A nanobody against a DUF1902 protein from Brevundimonas

The nanobody covers a mixed surface on its target, a DUF1902 domain-containing protein from Brevundimonas. One part is built from strands and loops, where acidic side chains lie among small nonpolar residues and a tryptophan. The other is helical and presents leucines alongside polar groups.

Target sequence: MARYTVTAVWDAEAGVYWSQSNIVGLNVEAETLGEFVDLVETLAPSLMRDNDQQPGPITITGETAMKAAS

Starting nanobody: EVQLLESGGGEVQPGGSLRLSCAASGFTFSTRSISWYRQAPGKQREWVSTINKYGITDYAESVKGRFTISRDNAKNTLYLQMSSLRAEDTAVYYCAKMRIIPRGDDDEEELFYWGQGTLVTVKP

Structure prediction before any mutation:
Amino acid sequence: MARYTVTAVWDAEAGVYWSQSNIVGLNVEAETLGEFVDLVETLAPSLMRDNDQQPGPITITGETAMKAAS
Amino acid sequence: EVQLLESGGGEVQPGGSLRLSCAASGFTFSTRSISWYRQAPGKQREWVSTINKYGITDYAESVKGRFTISRDNAKNTLYLQMSSLRAEDTAVYYCAKMRIIPRGDDDEEELFYWGQGTLVTVKP
Repeated sequence: MARYTVTAVWDAEAGVYWSQSNIVGLNVEAETLGEFVDLVETLAPSLMRDNDQQPGPITITGETAMKAAS
Repeated sequence: EVQLLESGGGEVQPGGSLRLSCAASGFTFSTRSISWYRQAPGKQREWVSTINKYGITDYAESVKGRFTISRDNAKNTLYLQMSSLRAEDTAVYYCAKMRIIPRGDDDEEELFYWGQGTLVTVKP
């Protein structure tokens, strides 16, 4: 069973989370972690299919930006 | 407003090369990932390549080793260098920039801003 990870990395200069992943082609950016997760869920299935990666569970990790809400 | 304008398409013989460009405006180009997609006649639009703000690149298996994505942040321009072109590379090529999508409206094509596209035809 294939296992995938997606790490949400906060970029304070750009004001977004961006992705690091072993899913080929998964390059998402979002202003919130909730939006980040939604983008991963929407794009990952088609990317896995199009690049012949077996479907499998996805672990999404990252830090929140709650203390940086200024 | 986000605008993406592709150019550089044309006809080539198999094995030939083309360089596509995408002029971008309406956002901070240097801080965003930008992608190429393509759509062949009668097929769904498919991901080709992405480059992030750090210059890290990613490619669909079907083009790896033949296509090179790059960016020029001073000119707000995305490039795709295509080499060793094959008939199956014939498609309209689009540049794409991810947009913020409200929850509940997630259609894959609504996740991006798209250009008008540029046609690449590889002759049989």

Residues are numbered sequentially along each chain, without an antibody numbering scheme. At the outset, CDR1 and CDR2 meet the strands and loops around target Asp11, Ala14, Trp18 and Glu29, while CDR3 reaches the helical Leu39 and Leu43. The binder's framework contributes Trp47, which rests against target Val24, Gly25, Leu47 and Asn51.

All structures and binding changes described here are computed, and none is measured in the laboratory. Each step makes one swap in the current lead, the best design up to that point, and is judged against it.

Step 1. I100L, in CDR3, gives a higher predicted affinity. The original isoleucine lies against target Glu31, whereas leucine meets target Val16 on a strand. The two side chains are the same size but branch at different points, so the gain plausibly comes from a shape that reaches a nonpolar partner. The swap is carried forward.

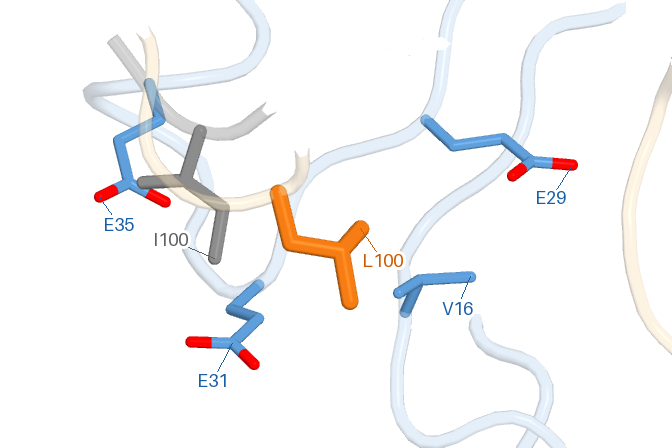
The I100L swap near target Val16, Glu29, Glu31 and Glu35, with the old side chain in gray, the new one in orange and target residues in blue. In every panel, a dashed line is a polar contact in that particular model; only those that persist from model to model count as bonds in the text.

Step 2. R32Y, in CDR1, has a strongly negative predicted effect. Arginine forms a salt bridge with target Glu29, and tyrosine can lie against that residue but cannot balance its charge. Elsewhere, binder Lys53, Met98 and Leu100 lose their contacts with target Glu13, Glu29 and Val16, respectively, which suggests a disturbance across the whole patch. Arg32 stays.

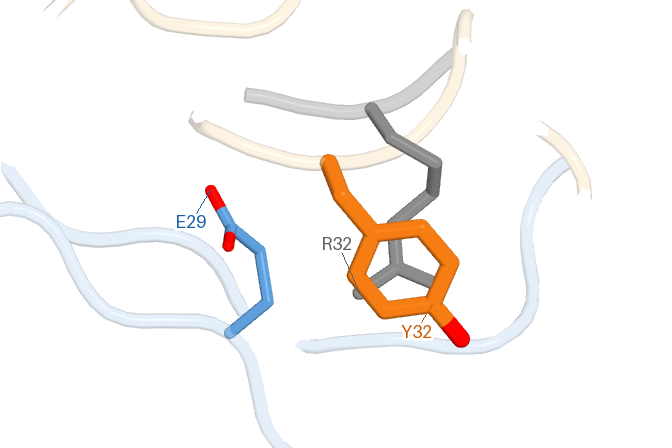
The R32Y swap, shown with target Glu29.

Step 3. With D58K, in CDR2, predicted affinity is far lower. Aspartate makes a hydrogen bond to the backbone of target Gly25, in a loop. Lysine is longer, oppositely charged and unable to accept such a bond, which may account for the loss. The variant cannot be placed reliably on the target, however, so its contacts are unknown. The current lead keeps Asp58.

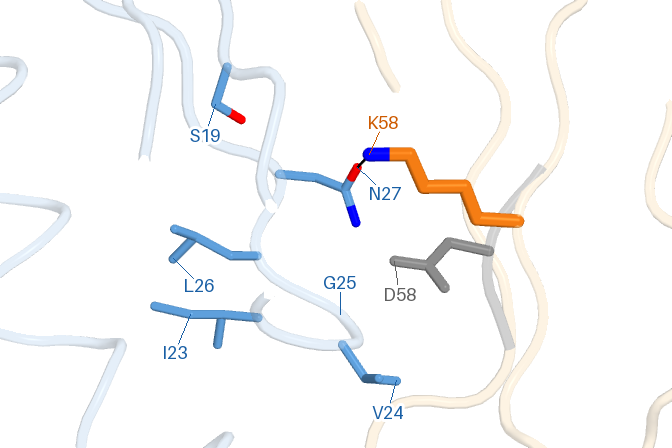
The D58K swap near target Ser19, Ile23, Val24, Gly25, Leu26 and Asn27.

Step 4. The predicted effect of K53F, in CDR2, is positive. Lysine forms salt bridges with target Asp11 and Glu13. Phenylalanine gives these up and settles against target Asp11, Ala14, Val16, Trp18 and Glu29, while binder Asp58 gains a hydrogen bond to target Asn27. Despite the nearby acids, covering this patch with a ring appears to be worth more than pairing charges. Phe53 joins Leu100 in the current lead.

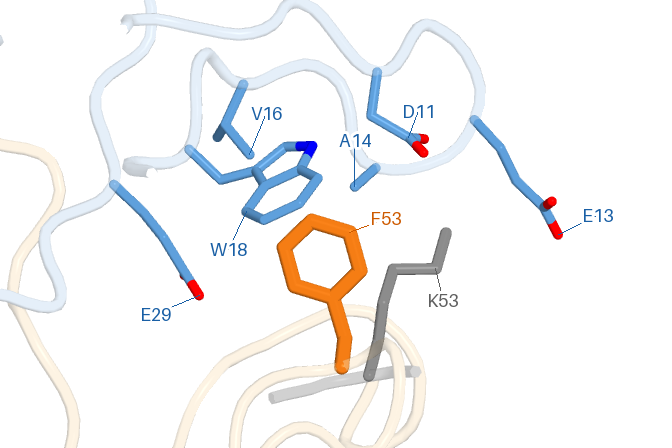
The K53F swap among target Asp11, Glu13, Ala14, Val16, Trp18 and Glu29.

Step 5. Y54H, at the next CDR2 position, lowers predicted affinity. Tyrosine hydrogen-bonds to target Asp11 and leans on Trp18. Histidine keeps both interactions and adds a hydrogen bond to Trp18, so the local contacts do not explain the result. The cost may lie farther away, where binder Asp58 and Glu61 lose hydrogen bonds to target Asn27 and Asn51, and binder Leu100 leaves target Val16. Tyr54 is retained.

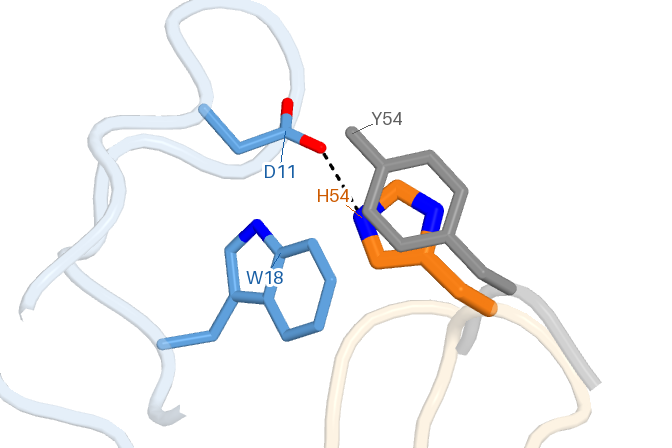
The Y54H swap beside target Asp11 and Trp18.

Step 6. F53Y adds a hydroxyl to the CDR2 ring, and predicted affinity is much lower. Tyrosine makes a hydrogen bond to target Asp11 and still touches Ala14, but gives up phenylalanine's contacts with target Val16, Trp18 and Glu29. Binder Leu100 also parts from Val16. Accommodating the hydroxyl probably draws the ring out of its nonpolar seat, and the swap is dropped.

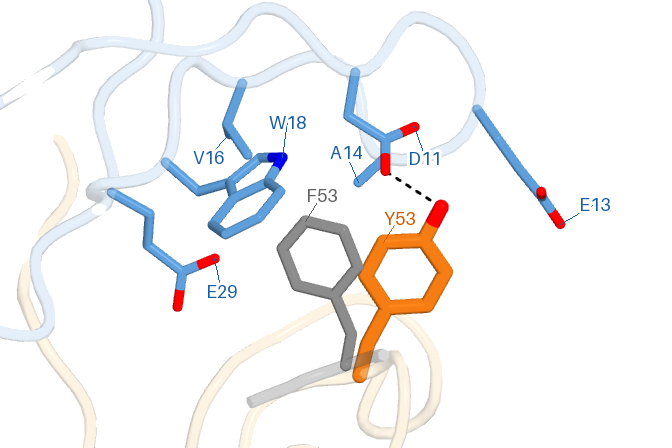
The F53Y swap with target Asp11, Glu13, Ala14, Val16, Trp18 and Glu29.

Step 7. S33G, in CDR1, leaves predicted affinity essentially unchanged. Serine hydrogen-bonds to target Glu29 through both its side chain and its backbone, and glycine preserves the backbone bond. The hydroxyl therefore seems to add little, as can happen when water is an equally good partner. The current lead keeps Ser33.

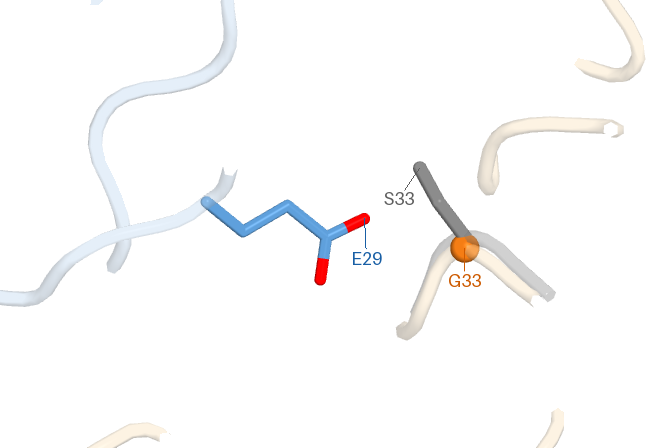
The S33G swap next to target Glu29.

Step 8. For F53V, in CDR2, the predicted effect is strongly negative. Where phenylalanine spans the patch around target Val16 and Trp18, valine only grazes target Asp11. The hydrogen bond from binder Asp58 to target Asn27 also disappears. Valine is nonpolar but apparently too short to fill the site, so Phe53 remains.

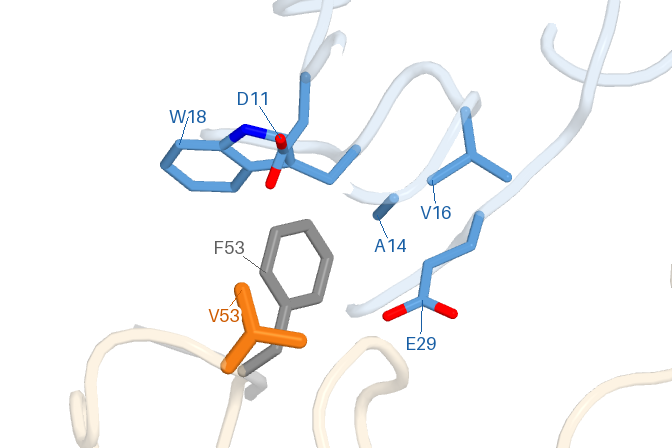
The F53V swap among target Asp11, Ala14, Val16, Trp18 and Glu29.

Step 9. Y54F removes a hydroxyl from CDR2, and predicted affinity is lower. The ring still rests on target Trp18, but the hydrogen bond to target Asp11 is gone, which suggests that this bond is useful. Since histidine keeps the bond and also falls short, the site seems to favor tyrosine's particular combination of ring and donor geometry. The swap is not kept.

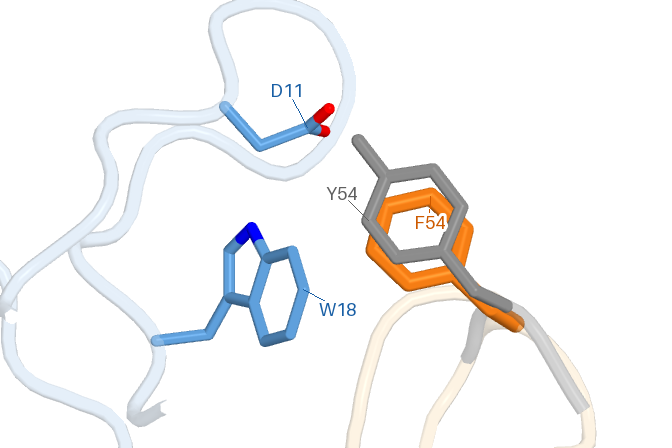
The Y54F swap beside target Asp11 and Trp18.

Step 10. T31L, in CDR1, has a positive predicted effect. Threonine touches target Ala14, and leucine holds that contact while extending to Glu13 in the same loop. The longer side chain probably covers more of the loop, since even glutamate offers nonpolar methylene groups beneath its charge. Leu31 is carried forward with Phe53 and Leu100.

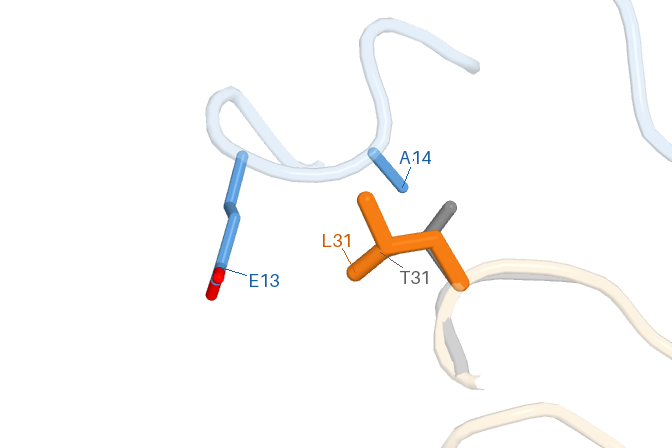
The T31L swap, shown with target Glu13 and Ala14.

Step 11. With F53L, in CDR2, predicted affinity is lower. Leucine makes only glancing contact with target Asp11, Ala14 and Trp18, and misses Val16 and Glu29. Binder Tyr54 gains a hydrogen bond to target Trp18, which does not make up the difference. A branched aliphatic group seems an incomplete substitute for the flat ring, and the current lead stands.

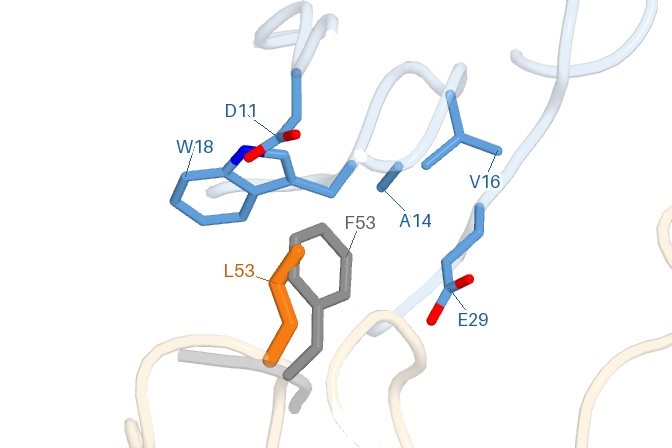
The F53L swap with target Asp11, Ala14, Val16, Trp18 and Glu29.

Step 12. The predicted effect of D107Y, in CDR3, is neutral. Neither aspartate nor tyrosine makes a lasting contact with the target. That probably explains why a large change in size and charge matters so little, even within a binding loop. Asp107 stays.

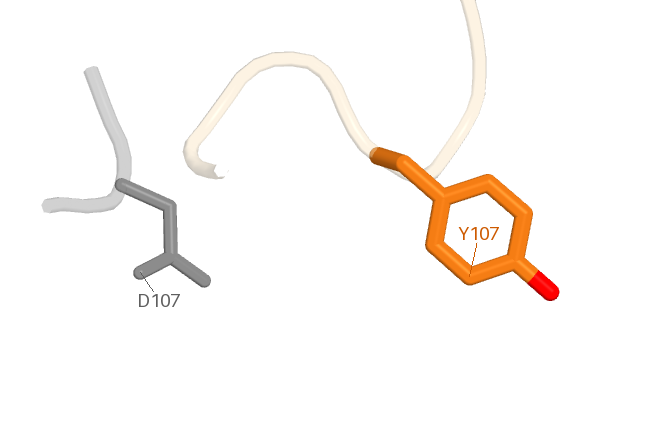
The D107Y swap, with the old binder laid onto the new pose and no target residue close enough to draw.

Step 13. R32L, in CDR1, sharply lowers predicted affinity. In the current lead, arginine hydrogen-bonds to the backbone of target Ala14, which a leucine side chain cannot do. The variant's binding arrangement is too uncertain to interpret. Taken with R32Y, the result suggests a need for arginine's long, charged, hydrogen-bonding side chain, although its modelled partner varies between designs. Arg32 is retained.

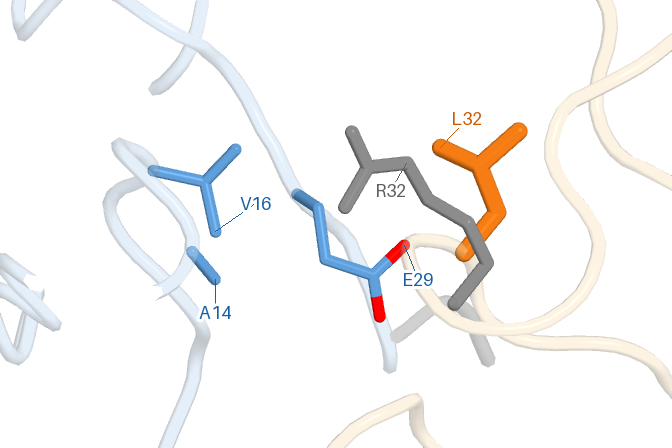
The R32L swap near target Ala14, Val16 and Glu29.

Step 14. L100P, in CDR3, has a negative predicted effect. Leucine rests against target Val16, while proline finds no consistent partner. Proline's side chain closes back onto its own backbone, so it probably lacks the reach and may also constrain the loop. The current lead keeps Leu100.

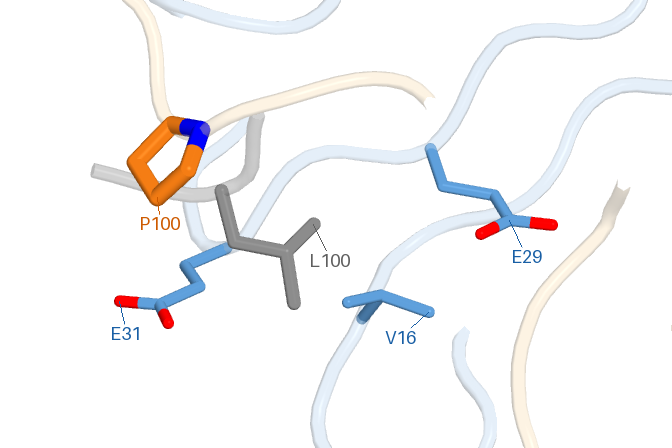
The L100P swap near target Val16, Glu29 and Glu31.

Step 15. After S33W, in CDR1, predicted affinity is far lower. Tryptophan keeps the backbone hydrogen bond to target Glu29, loses serine's side-chain bond and presses against target Trp18, Asn27 and Glu29. Binder Arg32 gains a salt bridge to target Glu29, and binder Gln44 a hydrogen bond to target Arg49. However, binder Phe53 loses target Val16 and Trp18, and binder Leu31 loses target Ala14. The bulky indole seems to displace better contacts than it creates, and Ser33 remains.

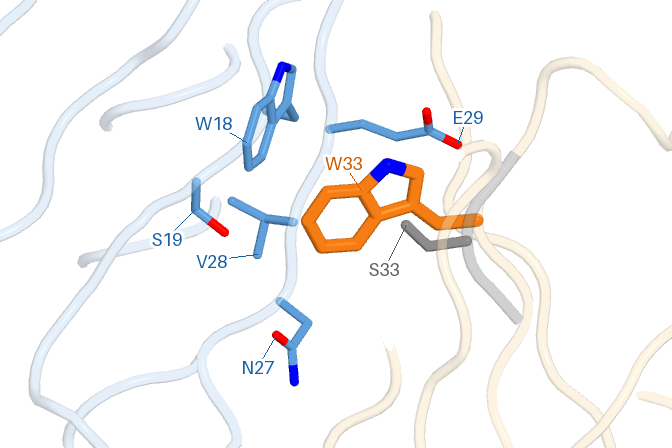
The S33W swap among target Trp18, Ser19, Asn27, Val28 and Glu29.

Step 16. F53I, in CDR2, has a large negative predicted effect. Isoleucine merely brushes target Asp11, Ala14 and Glu29, without the ring's contacts to Val16 and Trp18. As with F53L, binder Tyr54 gains a hydrogen bond to target Trp18 that fails to compensate. Isoleucine and valine both cost more than leucine, so branching next to the backbone may be especially awkward here. Phe53 stays.

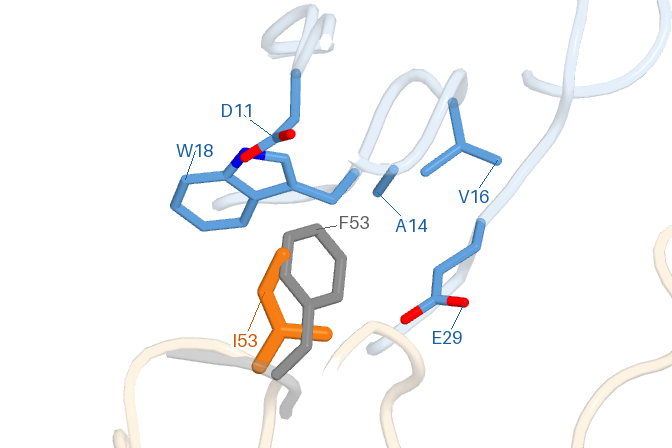
The F53I swap with target Asp11, Ala14, Val16, Trp18 and Glu29.

Step 17. F112P, late in CDR3, gives a much lower predicted affinity. Phenylalanine lies against Leu43 on the target's helical surface, and proline has no stable hold on the target. Distant contacts shift too: binder Leu31 and Arg32 lose target Glu13 and Ala14, while binder Ser33 gains target Asn27 and binder Trp47 gains target Asp50 and Asn51. A like-charge approach between binder Glu46 and target Asp50 is relieved, but lost packing and a possibly reshaped loop seem to outweigh that. The swap is dropped.

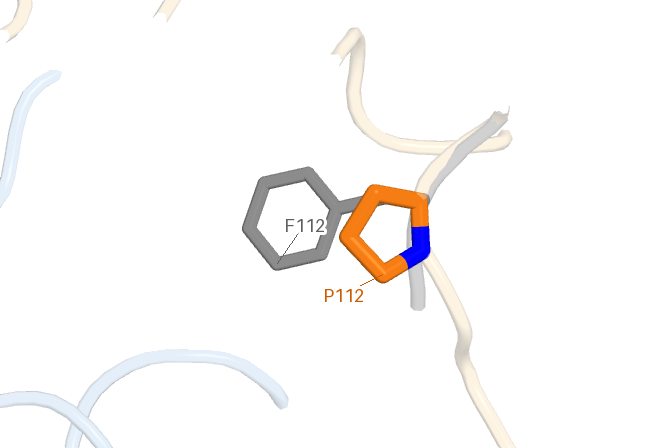
The F112P swap, with the old binder laid onto the new pose and no target residue near enough to show.

The best design overall is T31L/K53F/I100L. Its predicted affinity is much higher than that of the starting nanobody, and its interface is modelled with confidence.

Final nanobody: EVQLLESGGGEVQPGGSLRLSCAASGFTFSLRSISWYRQAPGKQREWVSTINFYGITDYAESVKGRFTISRDNAKNTLYLQMSSLRAEDTAVYYCAKMRLIPRGDDDEEELFYWGQGTLVTVKP

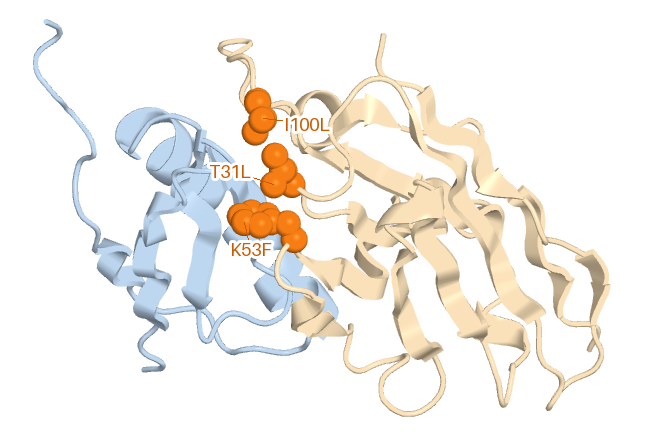
The whole final complex, with the target in pale blue, the binder in pale orange and the side chains changed by T31L/K53F/I100L as orange spheres.

On the strands and loops of this target, the predictions favor close nonpolar packing supported by selected polar contacts. Binder position 53 does best with phenylalanine, spread over target Ala14, Val16, Trp18 and the neighboring acids. Leucines at binder positions 31 and 100 extend that cover. The favored polar residues of the binder are Arg32 at the backbone of target Ala14, Tyr54 at target Asp11 and Trp18, and Asp58 at target Gly25 and Asn27. Binder position 33 suits a small residue whose backbone can bond to target Glu29.

On the helical side, the predictions favor keeping binder Phe112 against target Leu43. Binder Trp47, Met98, Glu108 and Leu111 also touch this region, although no swap tests their contribution, and position 107 appears tolerant. The predictions argue against a hydroxyl or a smaller aliphatic group at 53, histidine or phenylalanine at 54, great bulk at 33, loss of arginine at 32, charge reversal at 58, and proline at 100 or 112.